# Mutating a nanobody against an ASCH domain-containing protein

The target was an ASCH domain-containing protein from Nitrosomonas marina: MKPLFIPLNAWAYEQFEAGTKTDELRRYGPRWNEKTCIPGRPAILSRGYGTKNRMSGTISAFKKVHGSQLNSAYKEAVLRVYGTLDIDVAVISITDLEDIK

The starting nanobody, numbered sequentially along its chain: QVQLQESGGGLVQAGDSLRLSCAASGRTFRRYLFGWFRQAPGKEREFVAGISRAGRFIHYADFVKGRFTISRDNVKNTVYLQMNSLKPEDTAVYYCAAFRYVGEGYTASNVDYWGQGTQVTVSS

Modelled complex:
Amino acid sequence: MKPLFIPLNAWAYEQFEAGTKTDELRRYGPRWNEKTCIPGRPAILSRGYGTKNRMSGTISAFKKVHGSQLNSAYKEAVLRVYGTLDIDVAVISITDLEDIK
Amino acid sequence: QVQLQESGGGLVQAGDSLRLSCAASGRTFRRYLFGWFRQAPGKEREFVAGISRAGRFIHYADFVKGRFTISRDNVKNTVYLQMNSLKPEDTAVYYCAAFRYVGEGYTASNVDYWGQGTQVTVSS
């Protein structure tokens, strides 16, 4: 199965590399849903769209969660990025992260 | 599922340097963050240094004060601790540790795999 490409801003990428982040939060929609974020599918996490800073991983879980139902830390992240909790959020859990050279 | 083997310990004089190595088995080396911990007699195991999967994020305990350097070689599957300006209080068994995830920090409770340890003894 073709890996899911997940471009990340620098902060999010660095948190995955640092070992402090396991979930990526996106607006639920055509790119981020149950058909694209299938548990067991390989993922490529990229610092932006370049090729120099990437990790491989595996989608371990997917949840569609309304922003108002997220834990407080995730609510804060969603508010910072999207300015509202009144959206459906794709919660994409990723395991087996490995640096790609 | 990873095995860690430390080497390079020994008896040295205060002010000397030592380089510890931690050889890791298998292809999963790039999956792990690594840390060094140490345990002196009668004390709890304490964090010394940590390094992220790609080596870009490095943390040191305050007592290191620039004397130690952690690094990793993803070709040789080896983690290093270069220890300079050694003091008698650095005397301890040094352990290599592997983490899949560190959460809020490089803590002993987050360690997935421990090495067997290597003794460092610094005489005055």

All structures and binding effects here were computed rather than measured, so they may be mistaken.

Step 1. The CDR2 mutation p.Ser52Tyr came out far behind the starting design in the prediction. Ser52 had rested against the target's Glu17 and hydrogen-bonded to it, whereas the tyrosine variant could not be placed reliably. The site probably suited a small polar side chain better than a bulky ring.

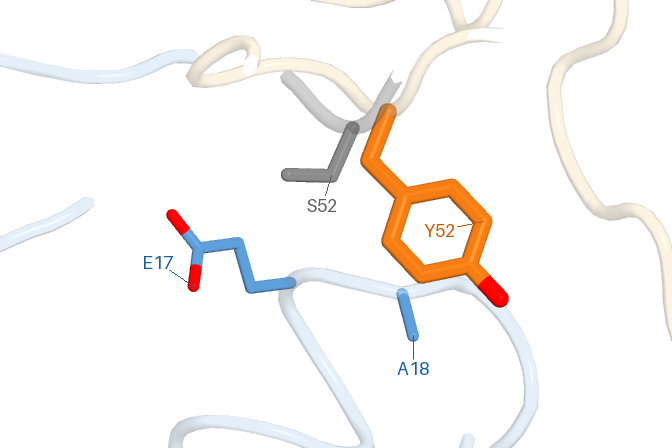
Close-up of p.Ser52Tyr by target Glu17 and Ala18, with the old side chain gray, the new one orange and target residues blue. Only one of the repeated predictions is pictured each time, with dashes for its possible hydrogen bonds; the discussion ignores those that don't recur across predictions.

Step 2. Combining p.Arg31Asp in CDR1 with p.Arg53Leu and p.Phe57Lys in CDR2 made the modelled interaction much weaker. Arg31 had formed salt bridges with target Asp96 and Glu98, Arg53 had hydrogen-bonded to the target's Phe16 backbone, and Phe57 had covered target Glu14, Glu17 and Ala18. No dependable binding mode remained. Placing an acid beside acids may have hurt, but no single mutation could be blamed.

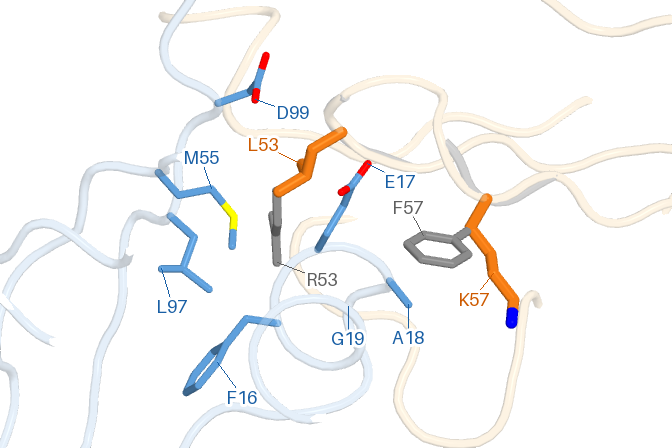
p.Arg53Leu and p.Phe57Lys laid onto the earlier pose, near target Phe16, Glu17, Ala18 and Leu97.

Step 3. In CDR1, p.Arg27Lys was predicted to be neutral. The arginine had only grazed target Glu98 and the lysine made no lasting contact, so there was apparently little to lose.

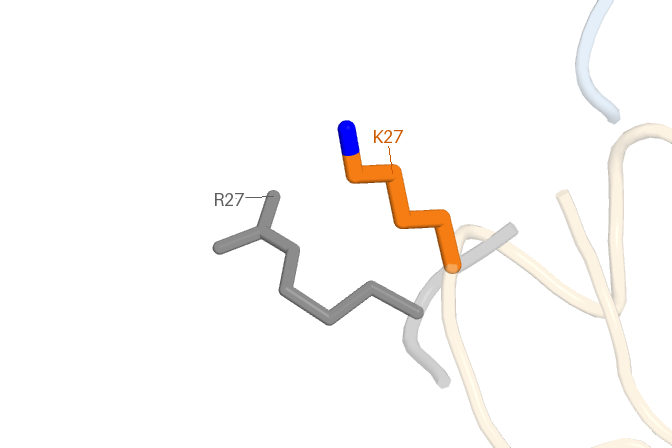
p.Arg27Lys, with the old binder laid onto the new pose and no target residue near enough to draw.

Step 4. With p.Ser52His, the design underperformed badly in silico. Serine's hydrogen bond to target Glu17 gave way to an uncertain binding mode. Histidine can also donate a hydrogen bond, so its size or geometry was the likelier problem.

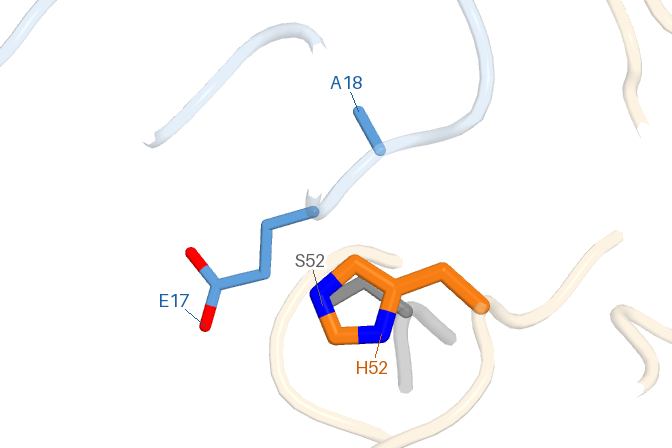
p.Ser52His beside target Glu17 and Ala18.

Step 5. The CDR1 mutation p.Arg30Lys left the prediction about level. A backbone-to-backbone hydrogen bond with target Asp99 was replaced by packing against target Glu98. Elsewhere, the binder's Arg56 gained a salt bridge to target Glu14, while its Ser52 let go of Glu17 and its Leu33 of Ala18. These shifts seemed to cancel, and the starting design remained the best so far.

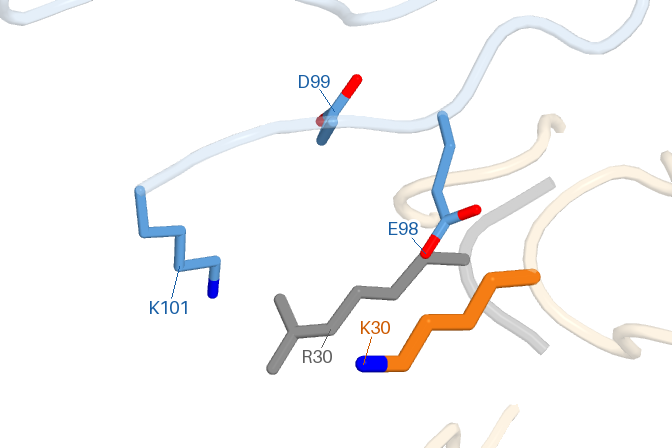
p.Arg30Lys near target Glu98, Asp99 and Lys101.

Step 6. In CDR3, p.Val102Ile was expected to make little difference. Isoleucine kept valine's backbone hydrogen bond and packing with target Gly19, and also reached target Ala18 and Thr20. The extra contact brought no clear gain, perhaps because the backbone mattered most here.

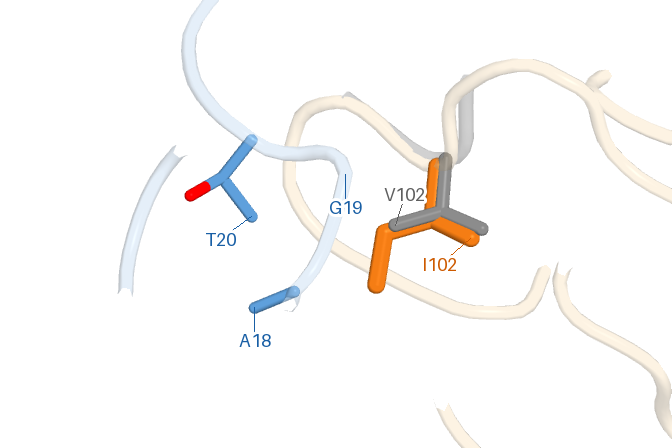
p.Val102Ile against target Ala18, Gly19 and Thr20.

Step 7. On its own, p.Arg31Leu was predicted to be deleterious. Leucine could not replace arginine's salt bridges to target Asp96 and Glu98, and the variant had no well-defined position on the target. This acidic patch appeared to want a positive partner.

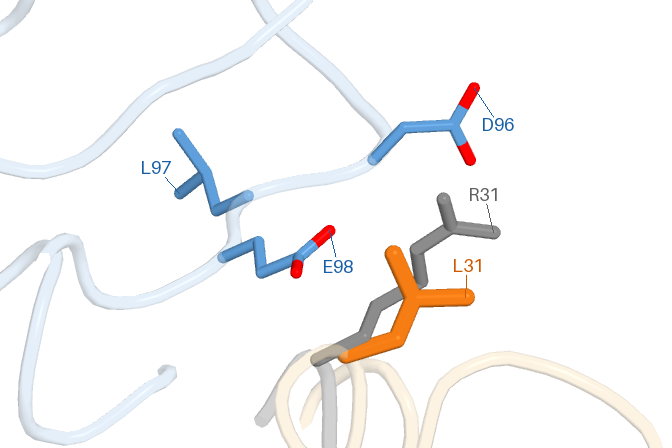
p.Arg31Leu near target Asp96, Leu97 and Glu98.

Step 8. Together, p.Ser52Arg and p.Arg56Gln in CDR2 and p.Tyr101Gln in CDR3 were expected to hurt severely. Ser52 and the Arg56 backbone had both hydrogen-bonded to target Glu17, while the binder's Tyr101 lay across target Gly19, Thr20 and Thr22. The model found no convincing fit. Bulk at position 52 may have been enough, though the three effects could not be separated.

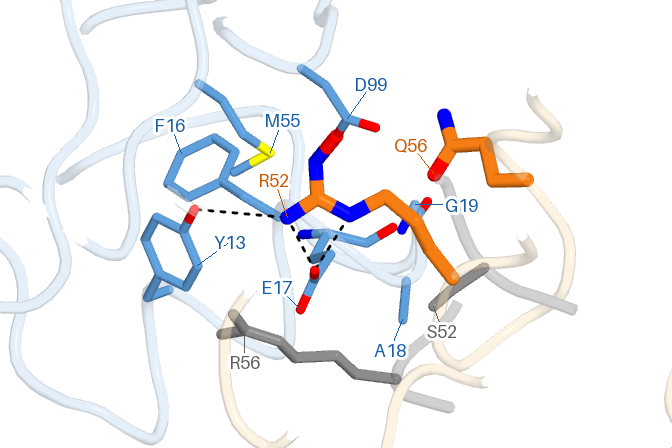
p.Ser52Arg and p.Arg56Gln near target Phe16, Glu17, Ala18 and Gly19.

Step 9. The modelled interaction got stronger with p.Ala54Glu in CDR2, and this variant became the best design so far. Alanine had touched target Glu17 and Asp99, with a backbone hydrogen bond to the former. Glutamate kept only the Asp99 contact, putting like charges together, which hardly explained a gain. Changes elsewhere may have: the binder's Arg30 gained a salt bridge to target Glu98, and its Arg53 added hydrogen bonds to the target backbone at Glu17 and Leu97. Meanwhile, Ser52 lost its bond to Glu17 and Leu33 its contact with Ala18.

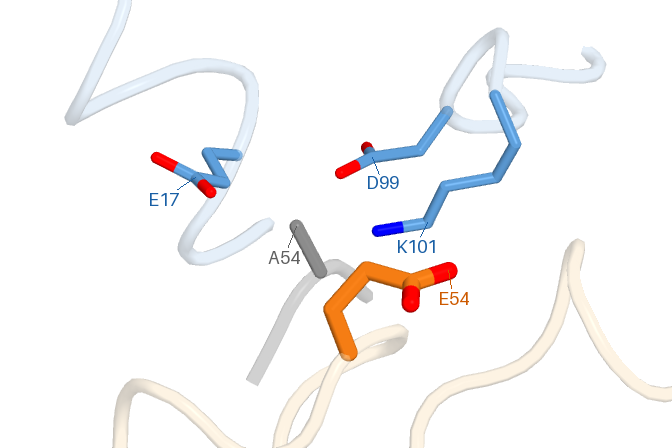
p.Ala54Glu among target Glu17, Asp99 and Lys101.

Step 10. A variant carrying p.Arg30Trp, p.Arg53Leu and p.Phe57Tyr fell far behind the best design so far in the prediction. The two replacements for arginine could supply neither Arg30's salt bridge to target Glu98 nor Arg53's side-chain capacity to bond with the target backbone. With no reliable complex to inspect, the tyrosine's part was unknown.

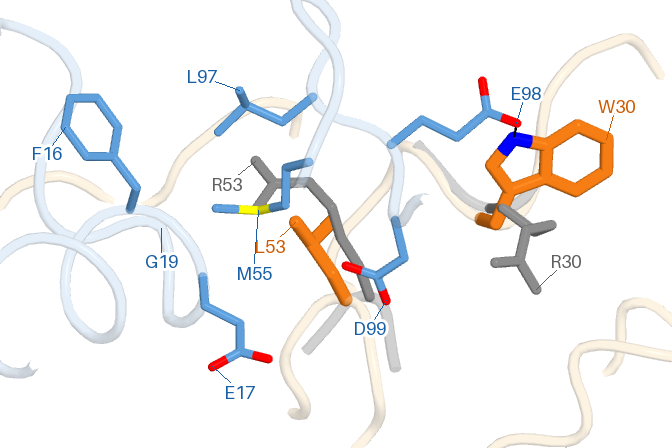
p.Arg53Leu and p.Arg30Trp near target Phe16, Glu17, Leu97, Glu98 and Asp99.

Step 11. Next, p.Ser52Ala underperformed in silico. By now Ser52 only brushed target Glu17, and alanine similarly brushed Glu17 and Ala18, so the contacts did not explain the loss. Smallness alone seemed insufficient, and the hydroxyl may have helped shape the loop.

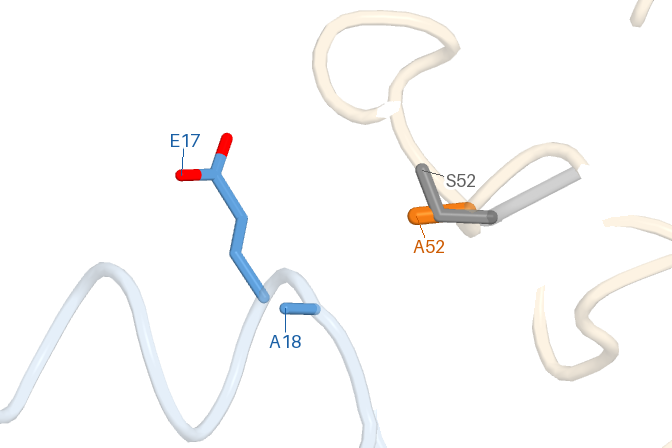
p.Ser52Ala beside target Glu17 and Ala18.

Step 12. The single mutation p.Arg30Phe was predicted to be strongly deleterious. Phenylalanine still leaned on target Glu98, but lost the salt bridge to it and a hydrogen bond to the target's Asp99 backbone. Ending the like-charge encounter with target Lys101 did not compensate. Since lysine had been tolerated earlier, positive charge was probably what this position needed.

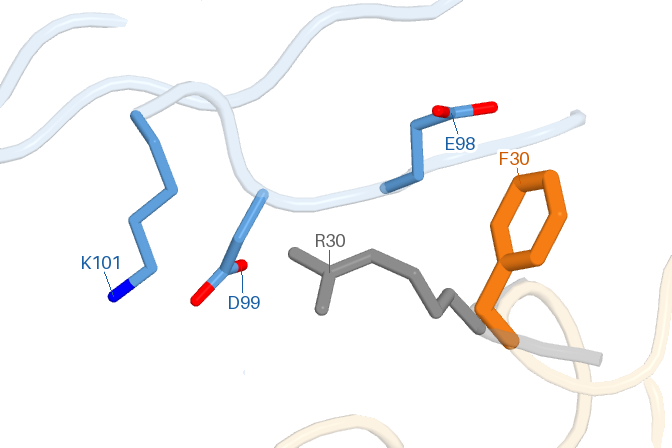
p.Arg30Phe near target Glu98, Asp99 and Lys101.

Step 13. Tried alone, p.Phe57Tyr came out ahead in the prediction and was carried forward alongside Glu54. The ring no longer touched target Glu14, but stayed against Glu17 and Ala18 and gained a hydrogen bond to Glu17. A hydroxyl is a natural partner for a carboxylate, which plausibly explained the gain. It also pointed to the arginine replacements as the trouble in step 10.

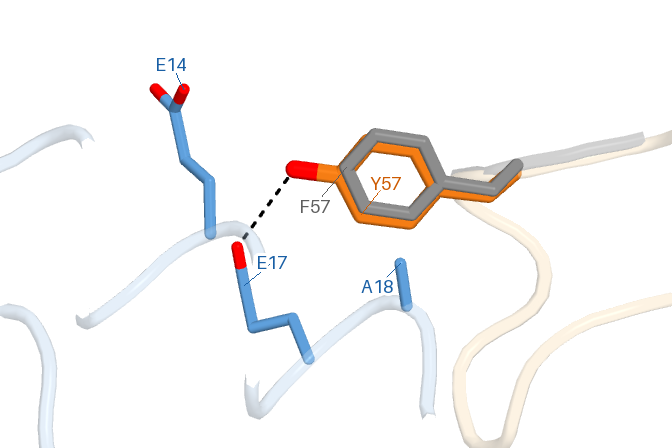
p.Phe57Tyr by target Glu14, Glu17 and Ala18.

Step 14. The CDR3 mutation p.Glu104Gly was expected neither to help nor to hurt, and was not kept. Neither residue held a steady contact with the target. The neighboring Gly103 lost its backbone hydrogen bond to target Gly19, at no evident net cost.

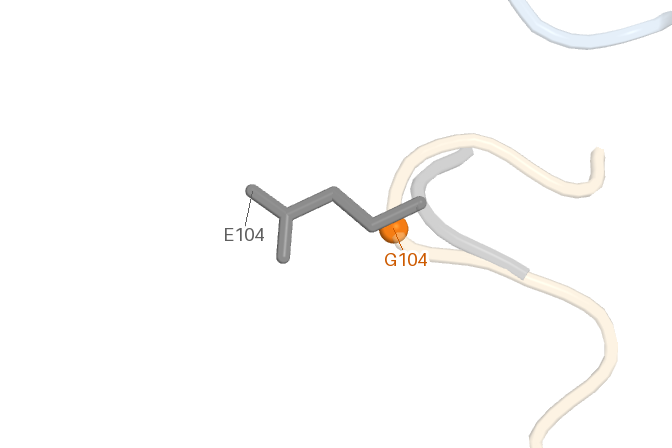
p.Glu104Gly, with no target residue close enough to show.

Step 15. Under p.Ser52Asn, p.Arg56His and p.Gly103Asn, the modelled interaction got far weaker. Arg56 had been forming a salt bridge with target Glu17, which a mostly uncharged histidine would struggle to keep. Gly103 had bonded to the target's Gly19 backbone, where a side chain might intrude, and Ser52 had already looked sensitive. The binding mode became uncertain, and any of the three could have contributed.

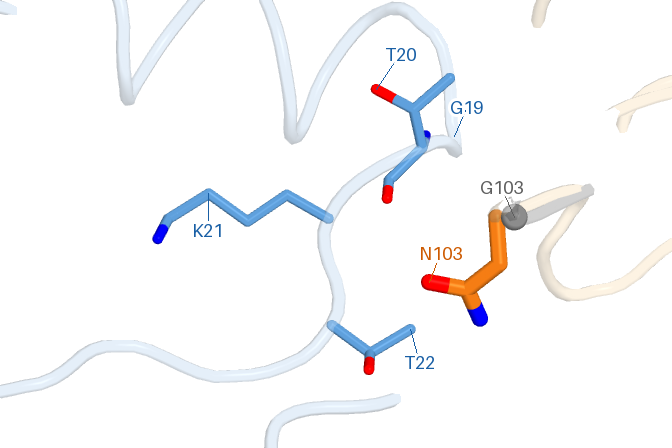
p.Gly103Asn laid onto the earlier pose, beside target Gly19, Thr20, Lys21 and Thr22.

Step 16. The combination of p.Tyr32Phe in CDR1 with p.Glu54Ala and p.Arg56Lys in CDR2 was predicted to be beneficial, and became the best design so far. Position 32 made no steady target contact before or after. Restoring Ala54 preserved packing on target Asp99 without the like charge, and Lys56 kept the salt bridge to target Glu17, though it sat near target Arg47. The binder's Arg53 lost its bond to the Glu17 backbone. Relieved repulsion may have helped, but glutamate had been the better residue in step 9, and no mutation here was tested alone.

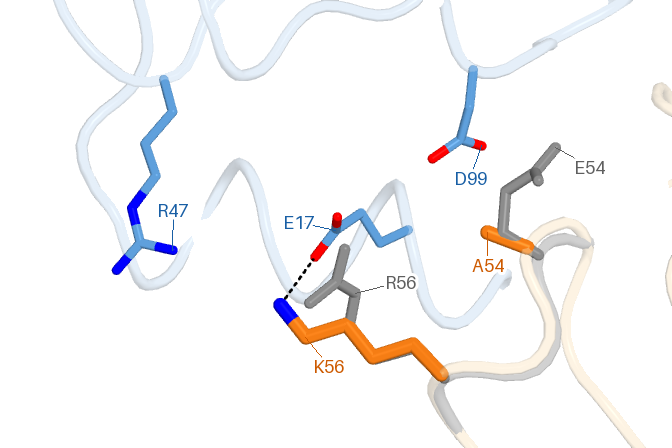
p.Arg56Lys and p.Glu54Ala near target Glu17, Arg47 and Asp99.

Step 17. In CDR3, p.Ala108Glu performed about the same in silico and was not retained. Neither side chain engaged the target consistently, so the added charge presumably had little to act on.

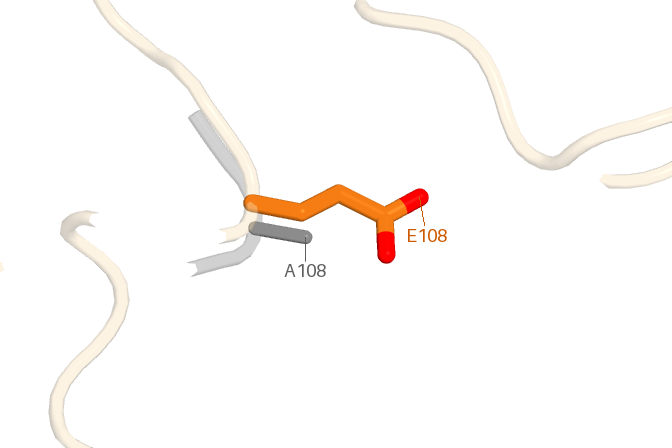
p.Ala108Glu, with no target residue within drawing range.

The best design overall came from step 16. It differed from the start by p.Tyr32Phe, p.Arg56Lys and p.Phe57Tyr, and came out far ahead of it in the prediction, with a confidently modelled interface.

Its sequence was: QVQLQESGGGLVQAGDSLRLSCAASGRTFRRFLFGWFRQAPGKEREFVAGISRAGKYIHYADFVKGRFTISRDNVKNTVYLQMNSLKPEDTAVYYCAAFRYVGEGYTASNVDYWGQGTQVTVSS

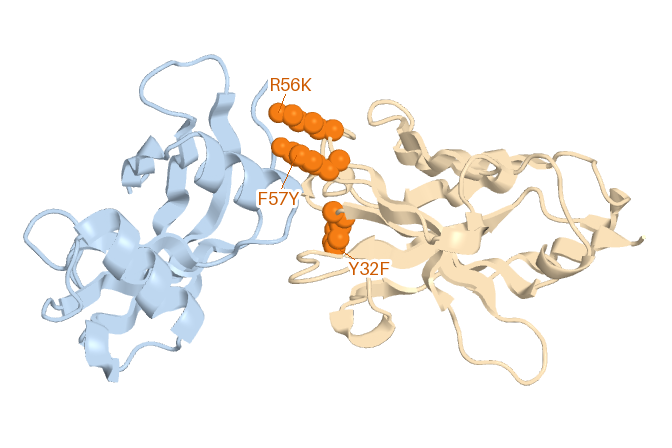
The final complex, with the target pale blue, the binder pale orange and the side chains that differ from the start as orange spheres.

The predictions favored a binder that met two stretches of the target. Against the acidic run from Asp96 to Asp99, they favored positive side chains at binder positions 30 and 31, both arginines paired with Glu98 in the final model. The binder's Arg53 bridged the stretches by bonding to the backbones of target Phe16 and Leu97, although it was never changed alone.

On the other stretch, target Glu17 was best served by a hydrogen-bonding aromatic, Tyr57, with a positive residue at binder position 56 and serine left at 52. In CDR3, Tyr101 covered target Gly19 through Thr22, while Val102 and Gly103 bonded to Gly19 through their backbones. Position 102 also accepted isoleucine, and the preference at 54 seemed to depend on its surroundings.

The changes to avoid, by these predictions, were replacing Ser52, especially with something bulky, and trading the charge at 30 or 31 for a hydrophobic side chain. Mutations at the peripheral positions 27, 104 and 108 offered no expected gain.